Substitutions in a minibinder against a Deinococcaceae cupin

A phenylalanine on a β-strand, surrounded by valines and leucines, marks the hydrophobic site considered here. The target is a cupin type-2 domain-containing protein from Deinococcaceae, possibly a single domain of it, and the binder is a helical protein of 94 residues. All structures and outcomes described here are computed, and none is measured.

Target sequence: MEKLSVDFSSASSFRALPATVGMLTFTAGTRLPAQGVSVHAQDEVSFILKGELRATSGGESWTLREGDVTLIPAGEEHWADVVSDVTLCYVLLERPTERNAP

Starting binder sequence: SDEAELEKYEKQFSKLKSKEKLKFLKDLHKKMKKEFGEIDEEFAEMFPLLLKFGKRAVKKASGSGDDDDKVDLILESVFYVAISYMAYLREQNQ

The predicted pose of the binder on its target:
Amino acid sequence: MEKLSVDFSSASSFRALPATVGMLTFTAGTRLPAQGVSVHAQDEVSFILKGELRATSGGESWTLREGDVTLIPAGEEHWADVVSDVTLCYVLLERPTERNAP
Amino acid sequence: SDEAELEKYEKQFSKLKSKEKLKFLKDLHKKMKKEFGEIDEEFAEMFPLLLKFGKRAVKKASGSGDDDDKVDLILESVFYVAISYMAYLREQNQ
Repeated sequence: MEKLSVDFSSASSFRALPATVGMLTFTAGTRLPAQGVSVHAQDEVSFILKGELRATSGGESWTLREGDVTLIPAGEEHWADVVSDVTLCYVLLERPTERNAP
Repeated sequence: SDEAELEKYEKQFSKLKSKEKLKFLKDLHKKMKKEFGEIDEEFAEMFPLLLKFGKRAVKKASGSGDDDDKVDLILESVFYVAISYMAYLREQNQ
């Protein structure tokens, strides 16, 4: 199986912008993460390209489908159940104050 | 150099209004296709969809006077996808 990875955490040699990008596919019945919750220091923007998932973030739950875009603020705990095979693109953004050099 | 060019794109992009940002992303996509030839099939399918999200976001904001910060976040995210992939492709060609 081949997957396009746009994670450029090692792209500092090109002074890549401070963002992490990924494209992922998950099968129905998958839980994200497998156990517990996800949390990170970056804002996360996700584009639901195909499929459906049930997400819980910040104590609220949503059904997400193709055409939806989400923002999960930095530090917000989140998890999801994949309802039907999902393809999504996510972007982890540094907060503006961390990207602004004097 | 490659780093200087990417920084120039970011500076240009950040100054643009939402509709101009969308056009910039469309033009950048075309430039990537011309510069790198055949792009990975998954990226070639994905990026037009991301542009569609950006287009819908700009259209919504025009109709409602909605929060420009949300539209800018979507467009900035699409921009970072493009720039990150360009950096990846250029590293592969070294």

That phenylalanine is the target's Phe47. In the starting design, binder residues Leu50 and Phe53 of helix 3 meet it, as do Ile74, Ser77 and Val78 of helix 4. Further along, helix 4 rests on the target's Leu17, Ala19 and Val21. Every substitution is made in the binder, and each trial is compared with the running best, initially the starting design.

Trial 1. Phe43 to Arg, Tyr80 to Phe, Arg90 to Thr and Glu91 to Met together make a far poorer predicted binder. Beforehand, Phe43 lies against the target's Leu4 and Tyr80 against its Leu17, Ala19 and Leu93, while the other two make no stable contact. The variant cannot be placed reliably on the target, so its contacts and the responsible substitution are unknown.

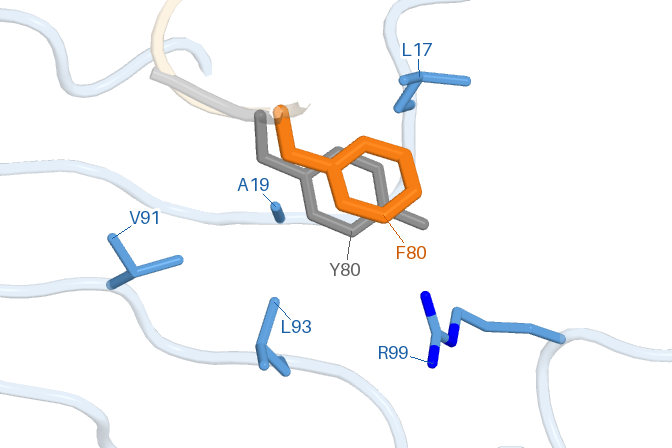
Tyr80 to Phe, overlaid on the earlier pose near target Leu17, Ala19 and Leu93, with the old side chain gray, the new one orange and target residues blue. The close-ups each come from a single predicted structure, whose polar contacts are dashed; the description keeps to bonds found in a majority of the models.

Trial 2. With Leu49 to Arg, Asp69 to Arg, Ser84 to Glu and Tyr88 to Lys, computed binding goes up. In helix 3, Arg49 keeps the contact with the target's own Leu49, adding a hydrogen bond to its backbone and a salt bridge to target Glu66. In helix 4, Glu84 extends beyond target Val21 to Phe8 and Phe14, Lys88 also reaches Phe8, and Arg69 stays unengaged. Longer side chains may suit these edges of the site, but the pose shifts and no substitution can be credited alone. All four are carried forward.

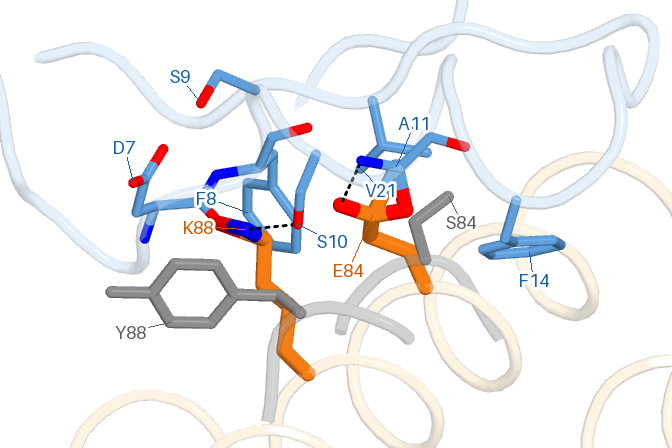
Ser84 to Glu and Tyr88 to Lys near target Phe8, Phe14 and Val21.

Trial 3. The combination of Glu42 to Ile, Phe53 to Arg, Arg69 to Ile and Glu84 to Phe is predicted to weaken binding greatly. Arg53 hydrogen-bonds to the backbone of target Gly67 but gives up Phe47 and Asp68, and Phe84 retains only target Val21. Ile42 still meets target Met23, and Ile69 remains free. The pose moves, parting binder Tyr80 from target Pro18. Lost hydrophobic packing is a plausible cause, though it cannot be assigned to one position.

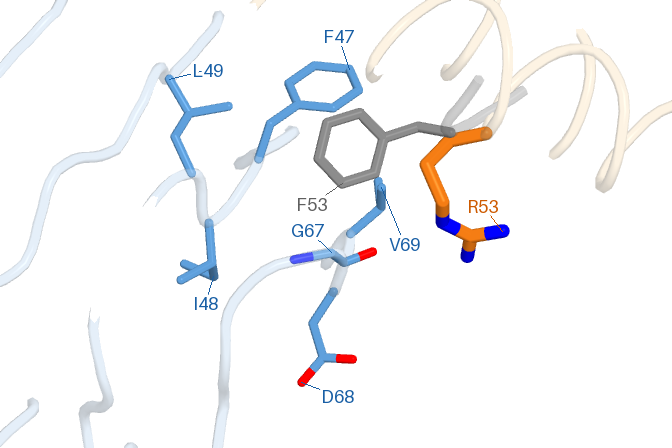
Phe53 to Arg near target Phe47, Gly67 and Val69.

Trial 4. Arg49 to Val leaves computed binding about level. Valine only grazes target Leu49 and forms neither polar link. Elsewhere, binder Arg69 gains a salt bridge to target Asp43 and Lys88 reaches target Val6, while Phe53 and Tyr80 lose some packing. These changes may offset one another, and the Glu66 salt bridge appears dispensable. Arg49 stays.

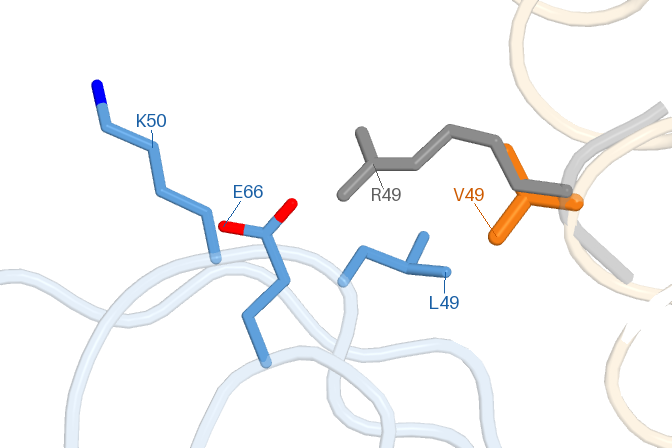
Arg49 to Val beside target Leu49 and Glu66.

Trial 5. Leu73 to Met, in helix 4, gives a better predicted binder. In the running best, the leucine contacts just Leu71 of the target, whereas methionine also reaches Val45 and Asp43. Its longer, unbranched chain probably fits more closely across these strands. Met73 joins the running best.

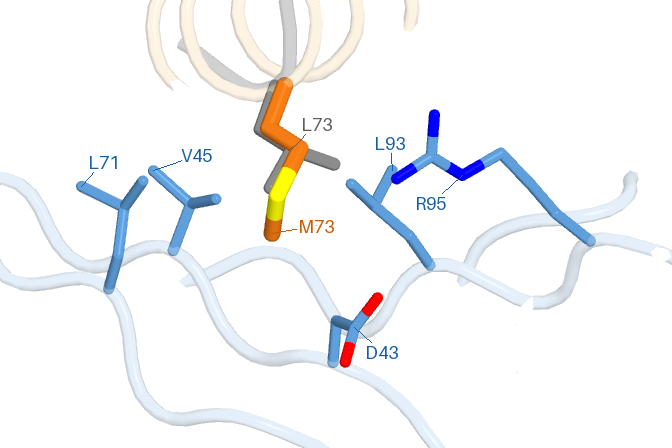
Leu73 to Met near target Asp43, Val45 and Leu71.

Trial 6. Glu10 to Ile, in helix 1, makes little difference to predicted binding. A glancing contact with target Leu17 and Pro18 becomes firmer packing on Pro18, but binder Glu76 loses target Leu93. The added hydrophobic surface brings no evident net gain and is not kept.

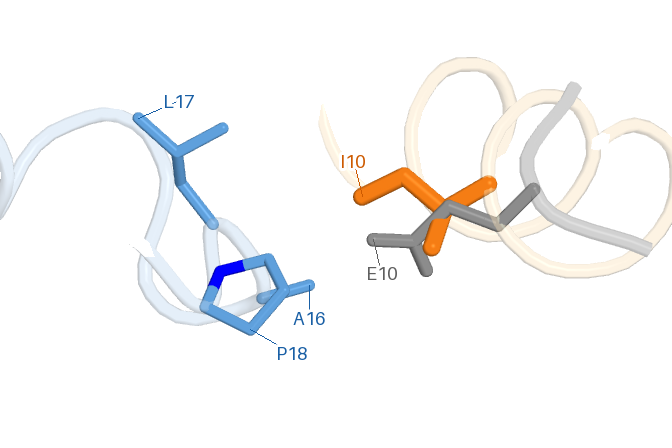
Glu10 to Ile beside target Leu17 and Pro18.

Trial 7. Arg49 to Phe is predicted to weaken binding. The ring hardly meets target Leu49, and the backbone hydrogen bond and Glu66 salt bridge disappear. Valine gives up the same links without a penalty, so their loss is an incomplete explanation. A bulky ring may also sit awkwardly at this edge.

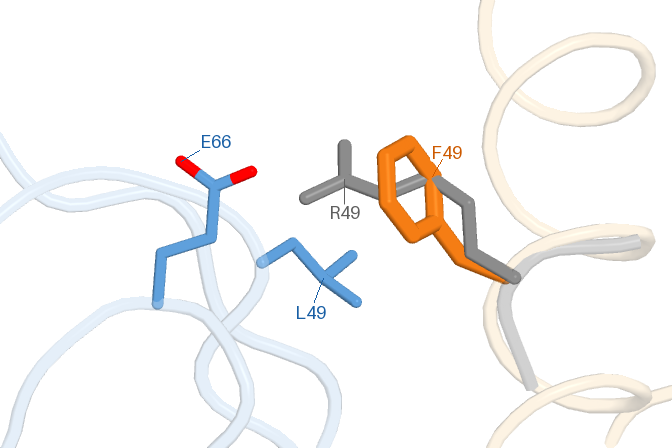
Arg49 to Phe near target Leu49 and Glu66, with the old binder overlaid on the new pose.

Trial 8. On changing Tyr80 to Leu, computed binding goes down sharply. Tyrosine spans target Pro18 and Ala19, but leucine reaches only Ala19. The binder shifts, and although its Leu50 gains target Cys89, Arg49 loses the salt bridge and Met73 loses target Val45. These distant effects suggest that the broad tyrosine side chain helps seat the whole binder.

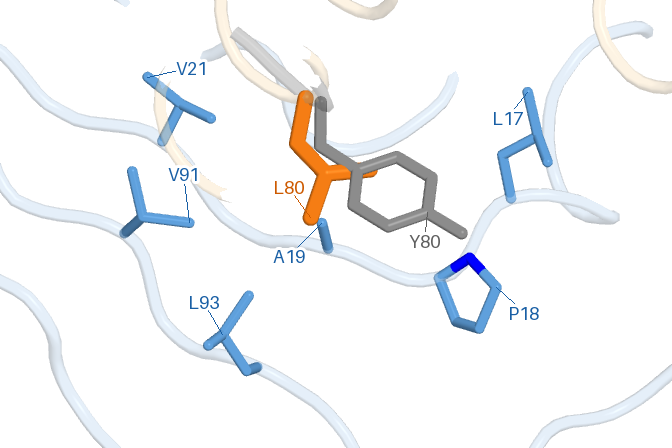
Tyr80 to Leu near target Pro18, Ala19 and Leu93.

Trial 9. Asp2 to Met, Glu41 to Asp, Arg49 to Ile and Phe53 to Gln leave predicted binding essentially unchanged. Position 2 loses target Phe14, position 41 remains unengaged, and Ile49 keeps only the packing against target Leu49. Gln53 still covers target Phe47, Gly67 and Val69, and adds a hydrogen bond to the Ile48 backbone. Position 53 may not need a ring, although gains and losses could be cancelling. None of the four is retained.

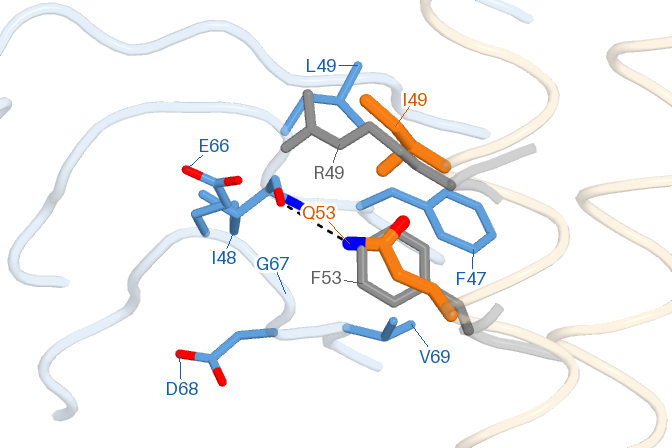
Phe53 to Gln and Arg49 to Ile near target Phe47, Ile48, Leu49 and Gly67.

Trial 10. Gly37 to Phe, Glu41 to Val, Ser77 to Tyr and Tyr85 to Leu yield a much poorer predicted binder. No dependable pose emerges. In the running best, positions 37 and 41 make no lasting contact, Tyr85 touches target Val6, and Ser77 nestles among target Val45, Phe47 and Val91. Tyrosine may be too large for that space, but replacing the loop glycine or either of the other residues could also contribute.

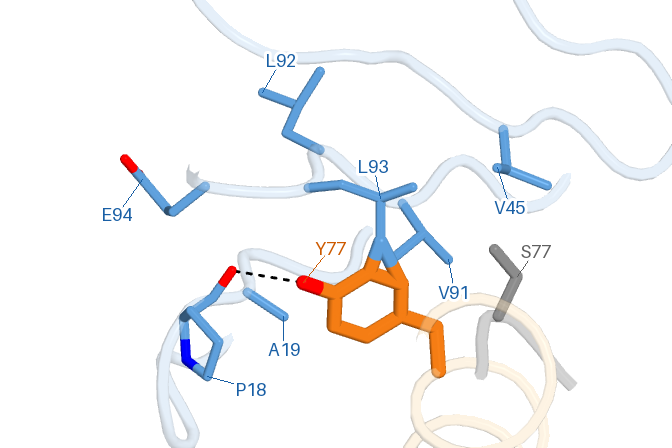
Ser77 to Tyr near target Val45, Val91 and Leu93.

Trial 11. Computed binding after Glu84 to Leu goes down. Leucine keeps target Val21 and adds Phe8, so the local contacts do not explain the decline. The pose shifts and binder Glu76 leaves target Leu93, suggesting that the cost lies in how helix 4 sits overall.

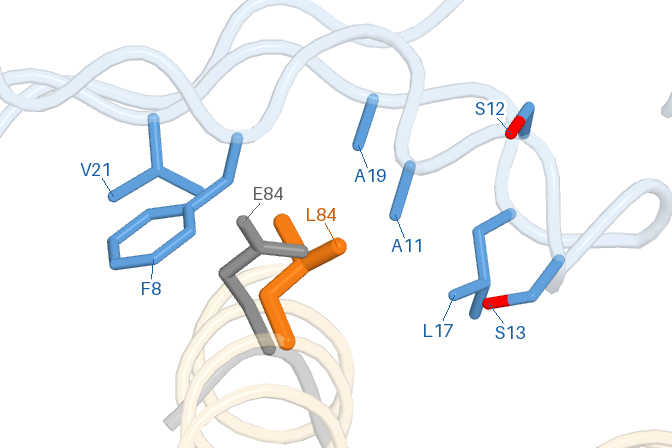
Glu84 to Leu near target Phe8 and Val21.

Trial 12. Glu91 to Gln, near the end of helix 4, has no appreciable effect on predicted binding. Glutamate merely brushes target Ser13, and glutamine makes no stable contact. The charge seems unimportant here, and Glu91 stays.

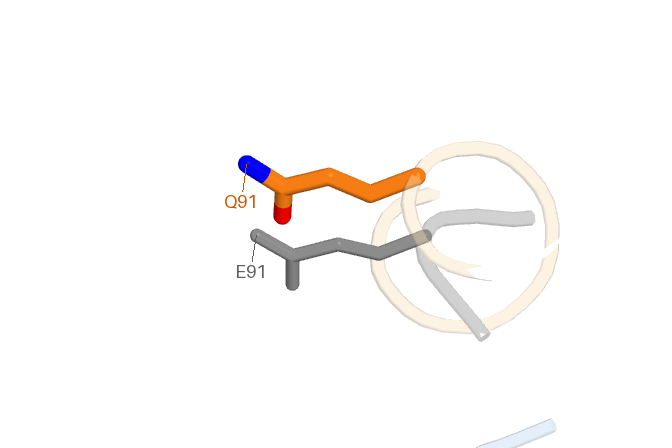
Glu91 to Gln, with the old binder overlaid on the new pose and no target residue close enough to draw.

Trial 13. Phe36 to Met, in helix 2, leaves computed binding about where it was. Neither side chain engages the target. Binder Lys88 picks up target Phe8 without evident benefit, and the substitution is not kept.

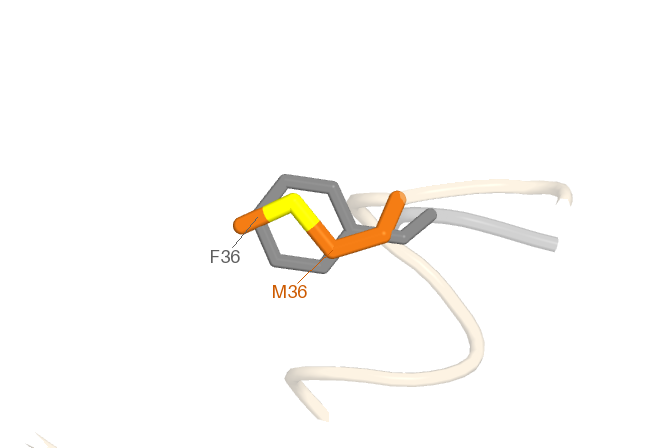
Phe36 to Met, with no target residue close enough to draw.

Trial 14. Ser77 to Ala gives a comparable predicted binder. Alanine meets the same target residues, Val45, Phe47 and Val91, while binder Met73 and Ile74 lose target Leu71. Small size probably matters more here than the hydroxyl group. Ser77 remains in the running best.

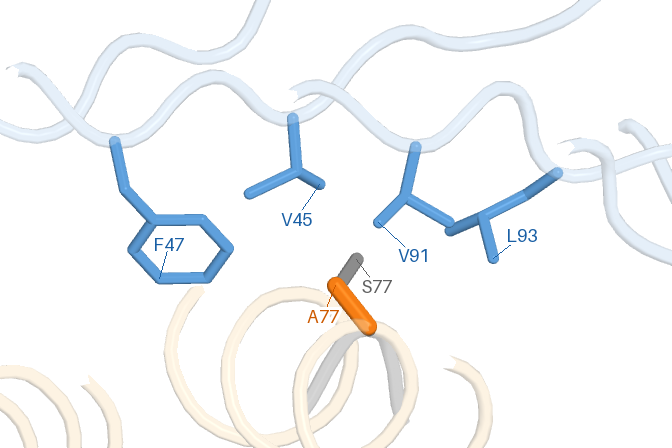
Ser77 to Ala among target Val45, Phe47 and Val91.

Trial 15. Phe53 to Met is predicted to strengthen binding. Methionine holds target Phe47, Gly67 and Val69 but drops Asp68, and binder Leu6 loses target Phe14. No new contact accounts for the gain. A flexible, nonpolar chain may simply settle against Phe47 more easily than a rigid ring. Met53 is carried forward.

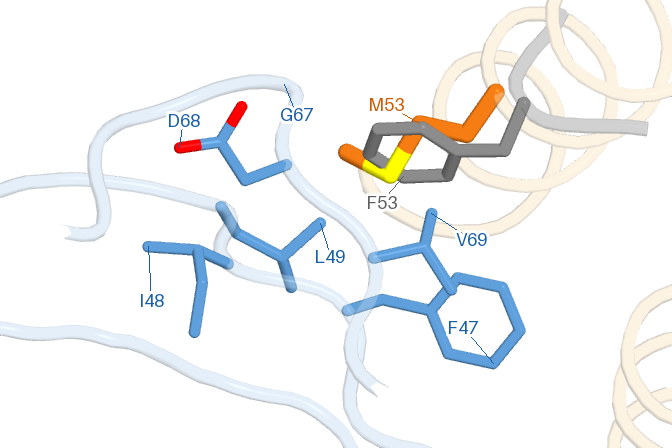
Phe53 to Met near target Phe47, Gly67 and Val69.

Trial 16. With Glu91 to Asn, computed binding holds steady. Asparagine forms a hydrogen bond to target Ser13, while binder Arg56 loses one to the backbone of target Gly67. A peripheral bond may be worth little when water offers similar partners. Glu91 is retained.

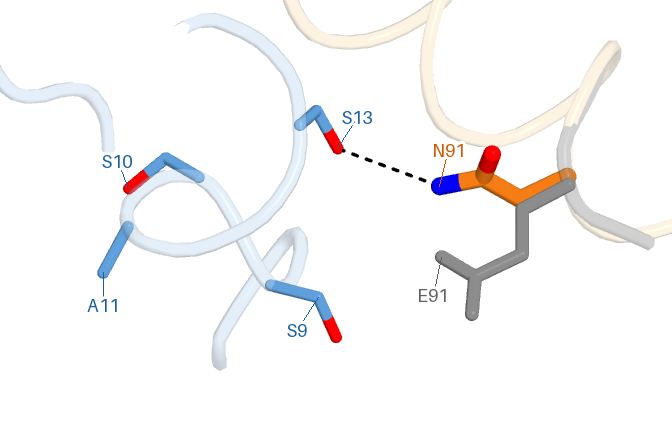
Glu91 to Asn beside target Ser13.

Trial 17. Met46 to Phe, Arg49 to Trp, Met53 to Ala and Glu91 to Asn produce a poorer predicted binder. Phe46 keeps target Met23 and Leu49 but loses Cys89. Trp49 spreads across target Phe47, Ile48, Leu49, Glu66 and Gly67 without arginine's polar links, Ala53 reaches only Phe47, and Asn91 is unengaged. The pose shifts, and binder Leu6 leaves target Leu17. Tryptophan's wide coverage apparently fails to offset the losses, though the individual effects cannot be separated.

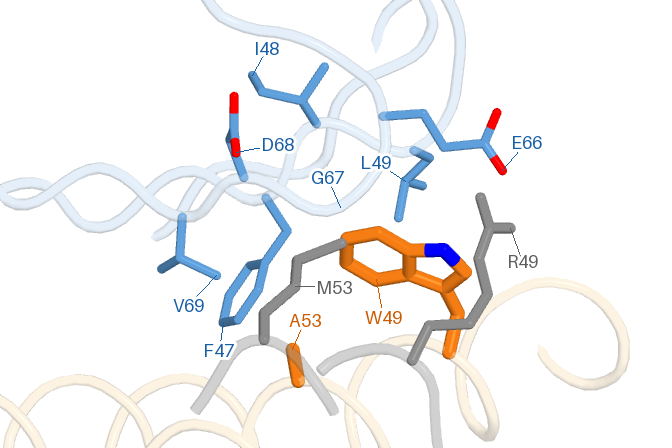
Arg49 to Trp and Met53 to Ala near target Phe47, Leu49, Glu66 and Gly67.

Trial 18. Lys55 to Gln, in helix 3, is predicted neither to strengthen nor to weaken binding appreciably. Neither residue makes a persistent contact with the target, which probably explains the indifference to charge. Lys55 stays.

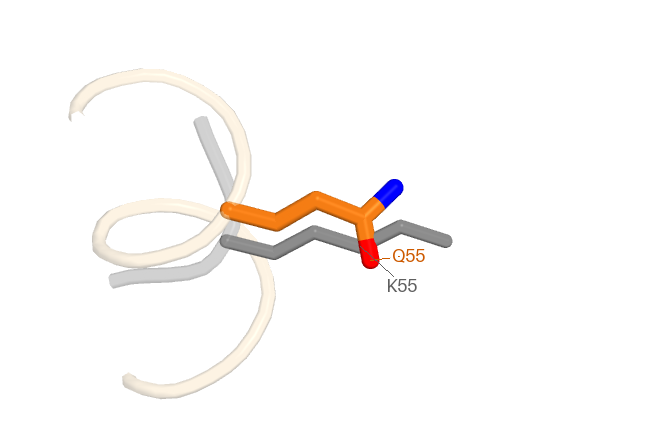
Lys55 to Gln, with no target residue close enough to draw.

The best design overall comes from trial 15 and carries Arg49, Met53, Arg69, Met73, Glu84 and Lys88. It is a far better predicted binder than the starting design, and its interface is modelled with confidence.

Final binder sequence: SDEAELEKYEKQFSKLKSKEKLKFLKDLHKKMKKEFGEIDEEFAEMFPRLLKMGKRAVKKASGSGDDDRKVDMILESVFYVAIEYMAKLREQNQ

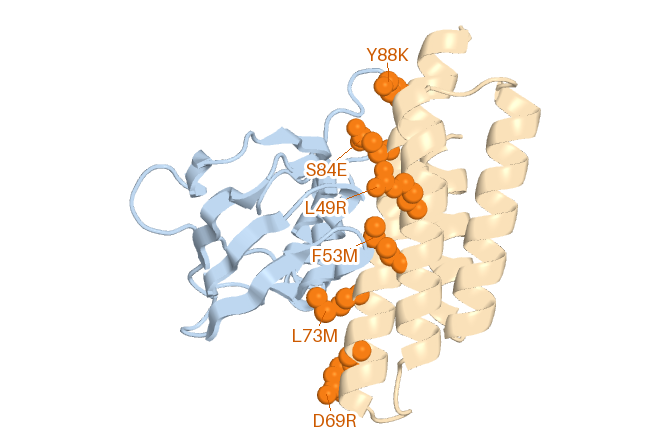
The final complex, with the target pale blue, the binder pale orange and side chains that differ from the start shown as orange spheres.

The predictions favor a binder that covers the target's hydrophobic strands with closely fitting side chains from helices 3 and 4. Binder Leu50, Met53, Ile74, Ser77 and Val78 surround target Phe47, while Met46 covers target Met23 and Cys89 and Val81 meets target Val21. Flexible methionine is preferred to phenylalanine at binder position 53, and to leucine at 73, where it lies over target Val45 and Leu71. Position 77 accepts a small serine or alanine, and position 80 favors tyrosine against target Pro18, Ala19 and Leu93.

At the edges, binder position 49 suits an arginine paired with target Glu66, although valine does about as well, and position 84 prefers glutamate to leucine. The substitutions tried singly at 10, 36, 55 and 91 matter little. The predictions argue against leucine at 80 and phenylalanine at 49. Arginine or alanine at 53, tryptophan at 49 and tyrosine at 77 also warrant caution, although each appears only alongside other substitutions.